Q: The target is the NEPxGxxU motif selenoprotein TsoC from Candidatus Magnetobacterium casensis.

Target sequence: MNIKLYLNAPPGGKCSNIIALVSEMKGRYGFSVETISNADLNKGGCSECSDASLKLPAVSINDDIVFQGRDITADELEKEILKRLQTL

Starting minibinder sequence: SEVLKKFIKKAAKYYENKSKELKEELIAEIKNNPEIRKFILRVMVKMLKAAENGDDDEEYTYEEAALDFVATQFMLEDPKALREAKKLQ

Structure prediction before any mutation:
């Protein structure tokens, strides 16, 4: 299972909250995390976001965008993580 | 201090080029140098306060942005450091 964080450059308040929640969940479940900044999105052409509608900050789990353009809670994030751990 | 000045310059270079080697060097310096670690913990506390307030449109110098990005990498690498920063908040 891999989680990607799609972050504003620099991170703001929403990004900082999401980073903290993902760090806590990584400590619990031991998954991998990659960060993708909006500057890298412009250079690399993101296949998950070929539509210009991806709203930052965003979170993907196994390349599936589960949150975008909003703040999240720990319970919301953990629920999505557990769904993917159960299907393994 | 001169140690922090050198660290900040390396962080700015990392932020510019996203080099994996620079990332690993920066993380190692944070882990091995208490002055740098204390400095990065203060950056993390600032980020946690911004998260609490919901502030997204802060003006940053390039160096401040680079330090936030490095602190992000350290948070994701070492979740125990995040708990320490929360206690300092």
């Amino acid at each position: 299972m891999n989680i990607k964080l799609y972050l504003n450059a620099p991170p703001g308040g929403k990004c900082s909250n999401i980073i903290a929640l993902v760090s806590e969940m990584k400590g619990r479940y031991g998954f991998s995390v990659e960060t993708i900044s909006n500057a890298d999105l412009n250079k690399g052409g993101c296949s998950e976001c070929s539509d210009a509608s991806l709203k930052l900050p965003a979170v993907s789990i196994n390349d599936d965008i589960v949150f975008q353009g909003r703040d999240i809670t720990a319970d919301e994030l953990e629920k999505e993580i557990l769904k993917r751990l159960q299907t393994l | 201090s001169e140690v922090l000045k050198k660290f900040i310059k390396k962080a700015a270079k990392y932020y510019e080029n996203k080099s994996k080697e620079l990332k690993e060097e920066l993380i190692a310096e944070i882990k091995n140098n208490p002055e740098i670690r204390k400095f990065i913990l203060r950056v993390m506390v600032k980020m946690l306060k911004a998260a609490e307030n919901g502030d997204d449109d802060e003006e940053y110098t390039y160096e401040e942005a680079a330090l936030d990005f490095v602190a992000t990498q350290f948070m994701l690498e070492d979740p125990k450091a995040l708990r320490e920063a929360k206690k300092l908040q």

All structures and binding effects here are computed predictions, not measurements.

In the binder, L76 on helix 4 rests against target L5, I19, S23 and V33, while R83 on helix 5 has no stable contact. Would L76A+R83M disrupt binding?

A: Yes, predicted binding is severely disrupted, so the starting design stays. The variant cannot be placed reliably on the target. Alanine probably leaves a hydrophobic patch uncovered, though R83M may contribute.

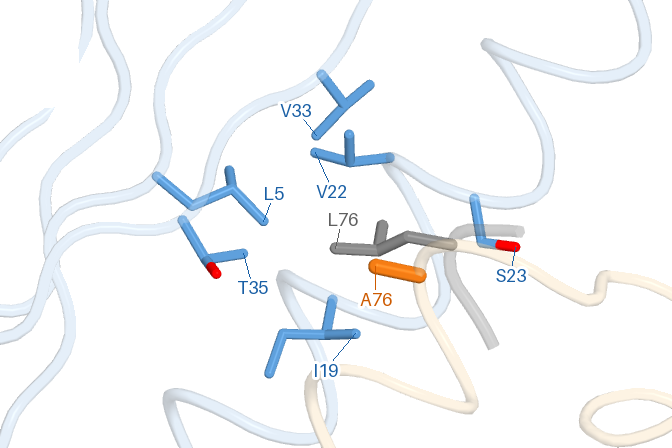
Binder L76A beside target L5, I19, S23 and V33, with the old side chain gray, the new one orange and target residues blue. The close-ups each come from a single predicted structure, whose polar contacts are dashed; only those that persist from model to model count as bonds in the text.

Q: Binder K31 on helix 2 has no lasting contact, A50 on helix 3 grazes target G13, and F69 on helix 4 grazes target T35. Is K31Q+A50I+F69W an upgrade?

A: Yes, a large predicted upgrade, and all three substitutions carry forward. W69 spreads across target L7, A9, T35 and S37, I50 brushes target G12 and G13, and Q31 remains uninvolved. Binder Y15 now meets target A9 and hydrogen-bonds to its backbone, while binder M75 reaches target A20. Tryptophan's broader ring plausibly covers the strands better, although its effect is not isolated.

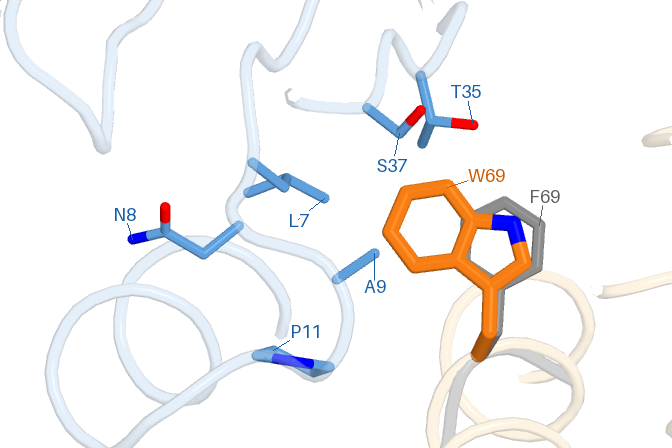
Binder F69W beside target L7, A9, T35 and S37.

Q: Binder loop residue D55 shares a backbone hydrogen bond with target G13, A65 on helix 4 touches target P10, and L82 on helix 5 touches target A20. Where does D55H+A65F+L82Y stand relative to the best design so far?

A: Far behind in predicted binding. F65 adds target A9, Y82 keeps target A20, and binder R83 gains a salt bridge to target E24. However, H55 loses the backbone bond and binder Y15 releases target A9. The bulkier side chains may shift how the binder sits.

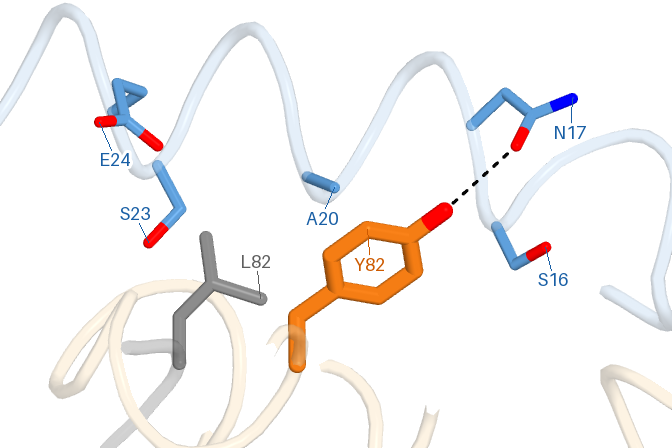
Binder L82Y beside target A20, S23 and E24.

Q: Binder loop residue K18 lightly contacts target S37 and D40, and L48 on helix 3 skims target A20. Does K18R+L48K bind less or more avidly?

A: Much less avidly, by prediction. R18 hydrogen-bonds to target S37, but K48 has no stable contact. Binder D55 loses its bond to target G13, and binder K86 its salt bridge to target E24. A charge at position 48 might disturb the binder's own packing.

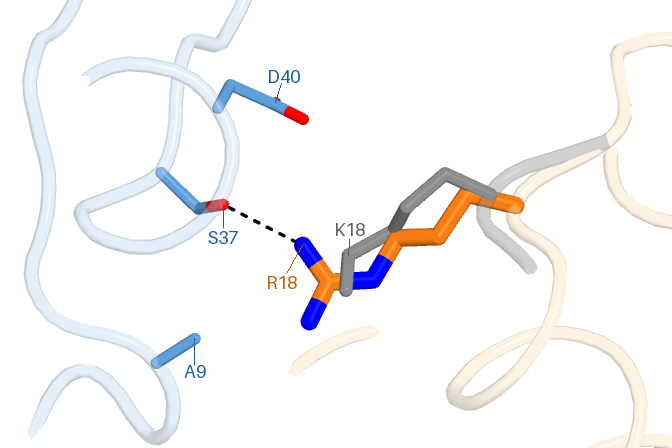
Binder K18R beside target A9, S37 and D40.

Q: Binder loop residue E58 has no consistent partner, and D68 on helix 4 lies against target P11. Would E58P+D68A bind better or worse?

A: Far better in the predictions, making this the best design so far. P58 and binder I50 settle against target G12, A68 keeps target P11, and binder P79 reaches target K26. Proline may steady the loop, while alanine may avoid burying a charge against a nonpolar ring. Either could explain the gain.

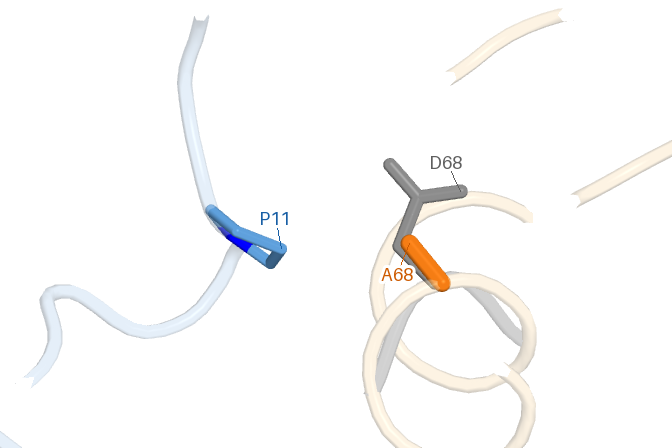
Binder D68A beside target P11.

Q: Binder P58 touches target G12, and binder W69 covers target L7, A9, T35 and S37. Binder L76 nestles among target L5, I19, V22, S23 and V33, with a backbone bond to K26. Is binding gained or reduced with P58W+W69L+L76I?

A: Predicted binding is sharply reduced. W58 finds no stable partner, L69 retains only target A9, and I76 keeps only target V33 and the K26 bond. Thinner coverage at all three sites probably explains the drop.

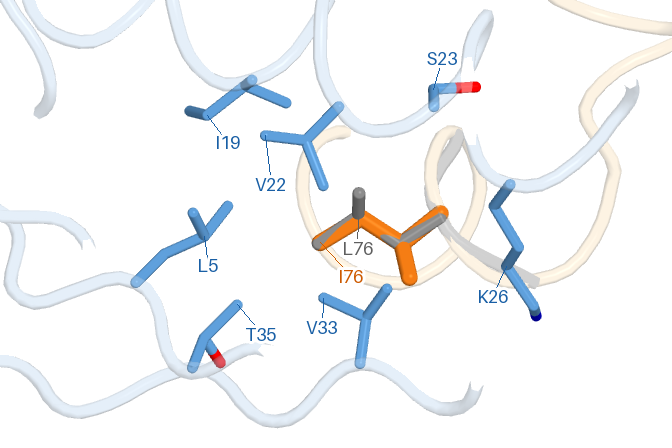
Binder L76I beside target L5, I19, K26 and V33.

Q: Binder loop residue D56 hydrogen-bonds to the backbone of target G13 and K14 and forms a salt bridge with K14. On binder helix 4, T72 and L76 both touch target I19. Would D56S+T72S+L76V disrupt binding?

A: Yes, binding is expected to weaken. S56 merely brushes target G12 and G13, S72 keeps target I19, and V76 holds only target V33 and the K26 bond. The lost charge and shorter hydrophobic reach are both likely costs.

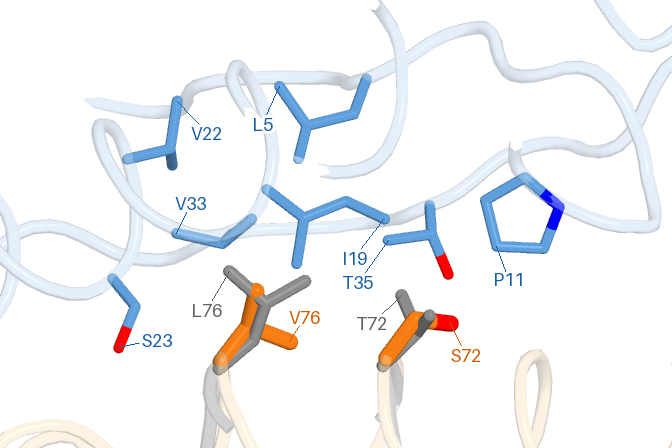
Binder L76V+T72S beside target L5, P11, I19 and V33.

Q: Binder L48 skims target A20, and E77 on helix 4 skims target K26. Is L48F+E77D an upgrade?

A: No, more of a predicted sidegrade, and it is not kept. Both contacts stay marginal. Small gains elsewhere, including binder M47 against target S16, may offset the lost salt bridge between binder K86 and target E24.

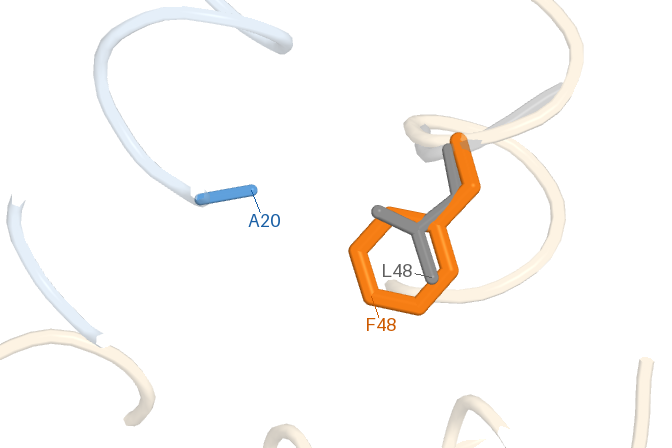
Binder L48F beside target A20.

Q: Binder M47 on helix 3 grazes target P11, S16 and I19. Binder A68 touches target P11, and L76 fills the patch around target I19 and V33. Where does M47Q+A68V+L76I stand?

A: Behind the best design so far in computed binding. Q47 hydrogen-bonds to target S16 and the P11 backbone, and V68 keeps P11, but I76 loses target L5, V22 and S23. Isoleucine branches closer to the backbone than leucine and may fit this patch less well.

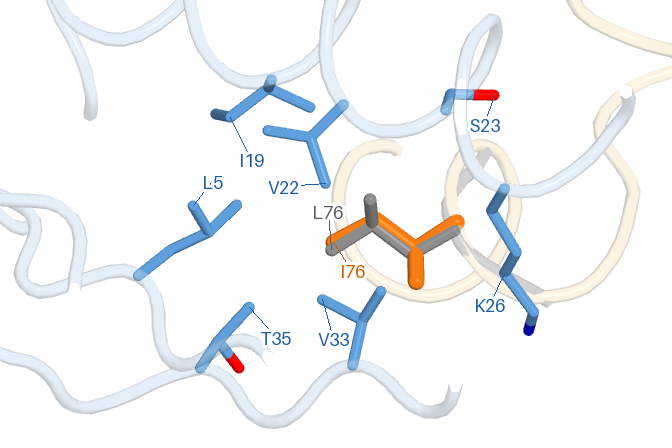
Binder L76I beside target L5, I19, V22, S23 and V33.

Q: Binder Q73 on helix 4 hydrogen-bonds to target T35, and P79 on helix 5 leans on target K26 and G27. Does Q73Y+P79H bind less or more avidly?

A: Less avidly, as modelled. Y73 preserves the hydrogen bond, but H79 loses target K26 and binder W69 loses target T35. Tyrosine may crowd the tryptophan, and histidine may fit the end of the target helix less snugly than proline.

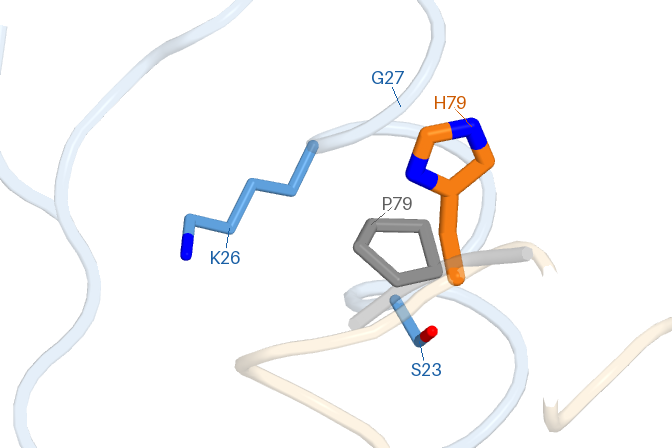
Binder P79H beside target S23, K26 and G27.

Q: Binder I50 touches target G12, D56 grips target G13 and K14, and Q73 bonds to target T35. Would I50V+D56E+Q73Y bind better or worse?

A: Far worse, by prediction. Y73 still engages target T35, but V50 only grazes target G13, and E56 has just a backbone bond to G13. Binder Y15 also releases target A9. Glutamate preserves the charge, but its extra length probably spoils the geometry that aspartate achieves.

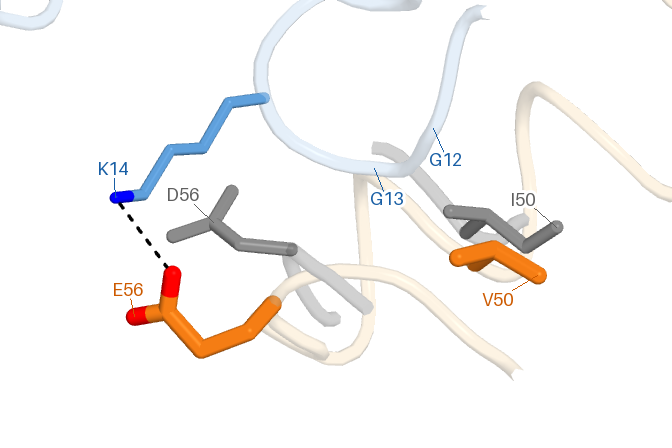
Binder D56E+I50V beside target G12, G13 and K14.

Q: Binder D55 bonds to the target G13 backbone, L76 covers the patch around target I19, and E77 skims target K26. Is binding gained or reduced with D55H+L76P+E77M?

A: Reduced, in the predictions. H55 keeps the backbone bond this time, M77 has no lasting contact, and P76 loses target L5, V22 and K26. Binder Q73 also loses its bond to target T35. Proline lacks a backbone amide hydrogen and may distort helix 4.

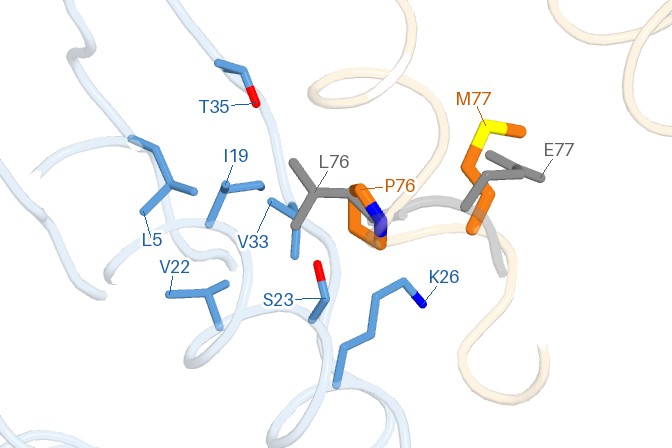
Binder L76P+E77M beside target L5, I19, V22 and K26.

Q: Binder Y15 on helix 1 touches target A9 and bonds to its backbone, while A51 on helix 3 sits against target S16 and N17. Would Y15H+A51E disrupt binding?

A: Yes, modelled binding falls steeply. H15 loses target A9. E51 adds target G13 to its contacts, but binder D56 loses its bond there. Histidine may be too short, and glutamate may crowd the binder's already acidic loop.

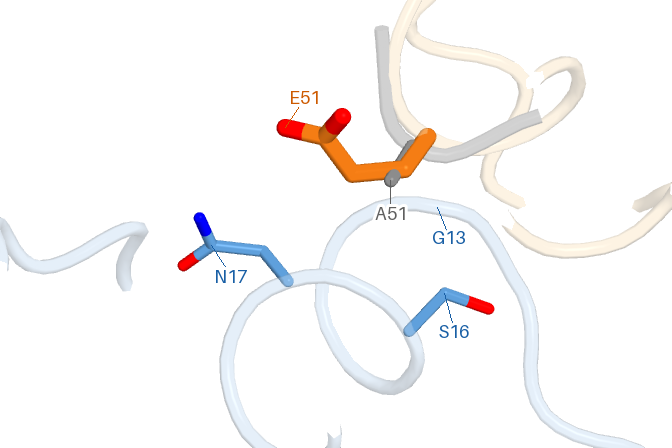
Binder A51E beside target G13, S16 and N17.

Q: On binder helix 4, W69 covers target L7, A9, T35 and S37, while M75 lies along target I19, A20 and S23, with a backbone bond to S23. Is W69D+M75G an upgrade?

A: No, a predicted downgrade. D69 makes no stable contact, and G75 retains only the backbone bond. Binder Y15 loses target A9, and binder L76 loses target I19. Removing two large nonpolar side chains probably loosens their neighbours too.

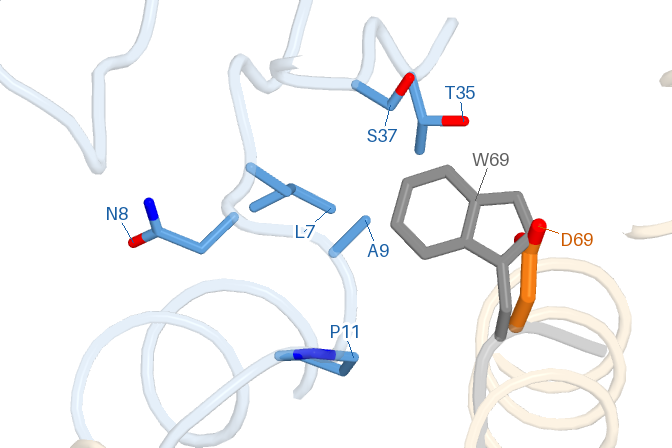
Binder W69D beside target L7, A9, T35 and S37.

Q: Binder L48 skims target A20, Q73 bonds to target T35, and M75 covers target I19, A20 and S23. Where does L48M+Q73N+M75K stand?

A: Far behind the best design so far in predicted binding. M48 has no steady partner, N73 keeps its hydrogen bond, and K75 retains only target I19 and the backbone bond to S23. Binder I50, A51 and D56 also shed contacts. Lysine's charge may suit this largely nonpolar spot poorly, though its share of the drop is unclear.

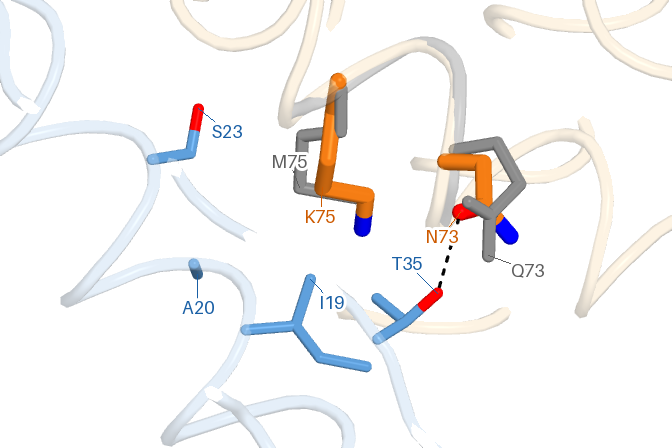
Binder M75K+Q73N beside target I19, A20, S23 and T35.

Q: Binder Y15 bonds to target A9, D55 bonds to target G13, and P79 touches target K26 and G27. Does Y15P+D55W+P79A bind less or more avidly?

A: Much less avidly, as computed. P15 loses contact, and A79 only brushes target S23 and G27. W55 meets target K14 and P57, but binder D56 loses its hydrogen bonds and salt bridge. Tryptophan may displace the loop, while proline may disturb helix 1.

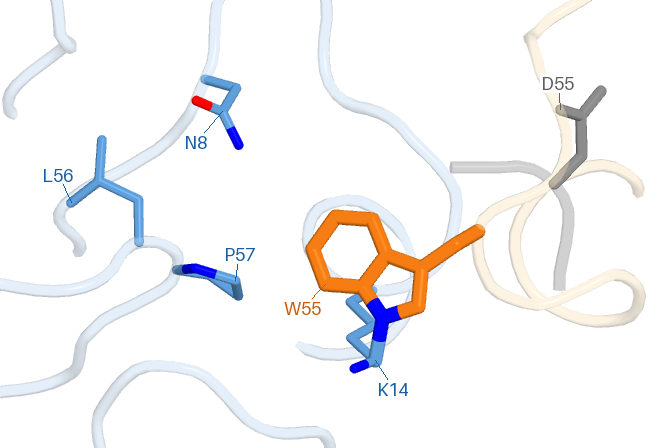
Binder D55W beside target N8, K14, L56 and P57.

Q: Binder P58 touches target G12, T72 touches target I19, and P79 touches target K26 and G27. Would P58S+T72E+P79Q bind better or worse?

A: Far worse, by prediction. No reliable bound arrangement emerges, so contacts cannot explain the result. A charge beside hydrophobic target I19 and the loss of two rigid prolines are possible causes.

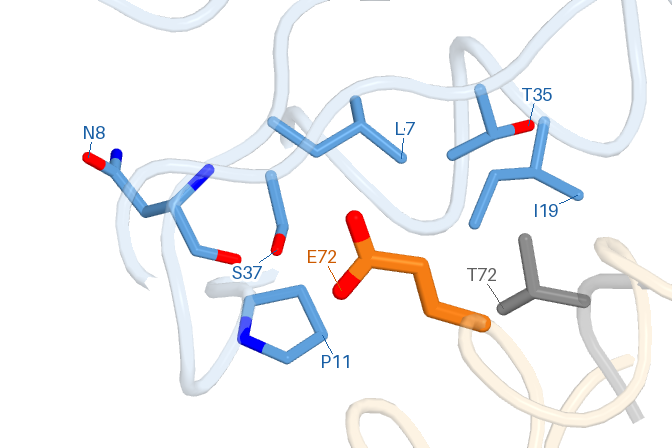
Binder T72E beside target L7, P11, I19 and T35.

Q: Which design is best overall?

A: The one carrying K31Q+A50I+E58P+D68A+F69W, which is predicted to bind far better than the start.

Final sequence: SEVLKKFIKKAAKYYENKSKELKEELIAEIQNNPEIRKFILRVMVKMLKIAENGDDDPEYTYEEAALAWVATQFMLEDPKALREAKKLQ

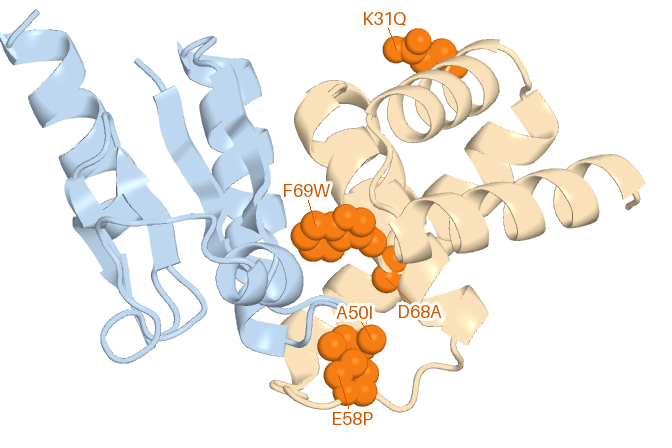
The final complex, with the target pale blue, the binder pale orange and side chains that differ from the start as orange spheres.

Q: What does this target want from a binder?

A: The substitutions come in groups, so individual preferences are inferred. The predictions favor a largely nonpolar face on binder helix 4: a broad aromatic at W69 over target L7, A9, T35 and S37, leucine's reach at L76 among target L5, I19, V22 and V33, and a long uncharged M75 along the target helix. Small neutral A68 and T72 suit target P11 and I19.

Around the target's G12 to N17 stretch, they favor binder I50, a small A51, a rigid P58 and a short acidic D56, with D55 supplying a backbone bond. Binder Y15 and Q73 add hydrogen bonds to target A9 and T35, while compact P79 meets target K26 and G27.

They disfavor shortening or reshaping binder L76, placing charges at binder positions 51, 69, 72 or 75, and adding bulk that buys a new contact at the expense of the bonds to target G13 and K14.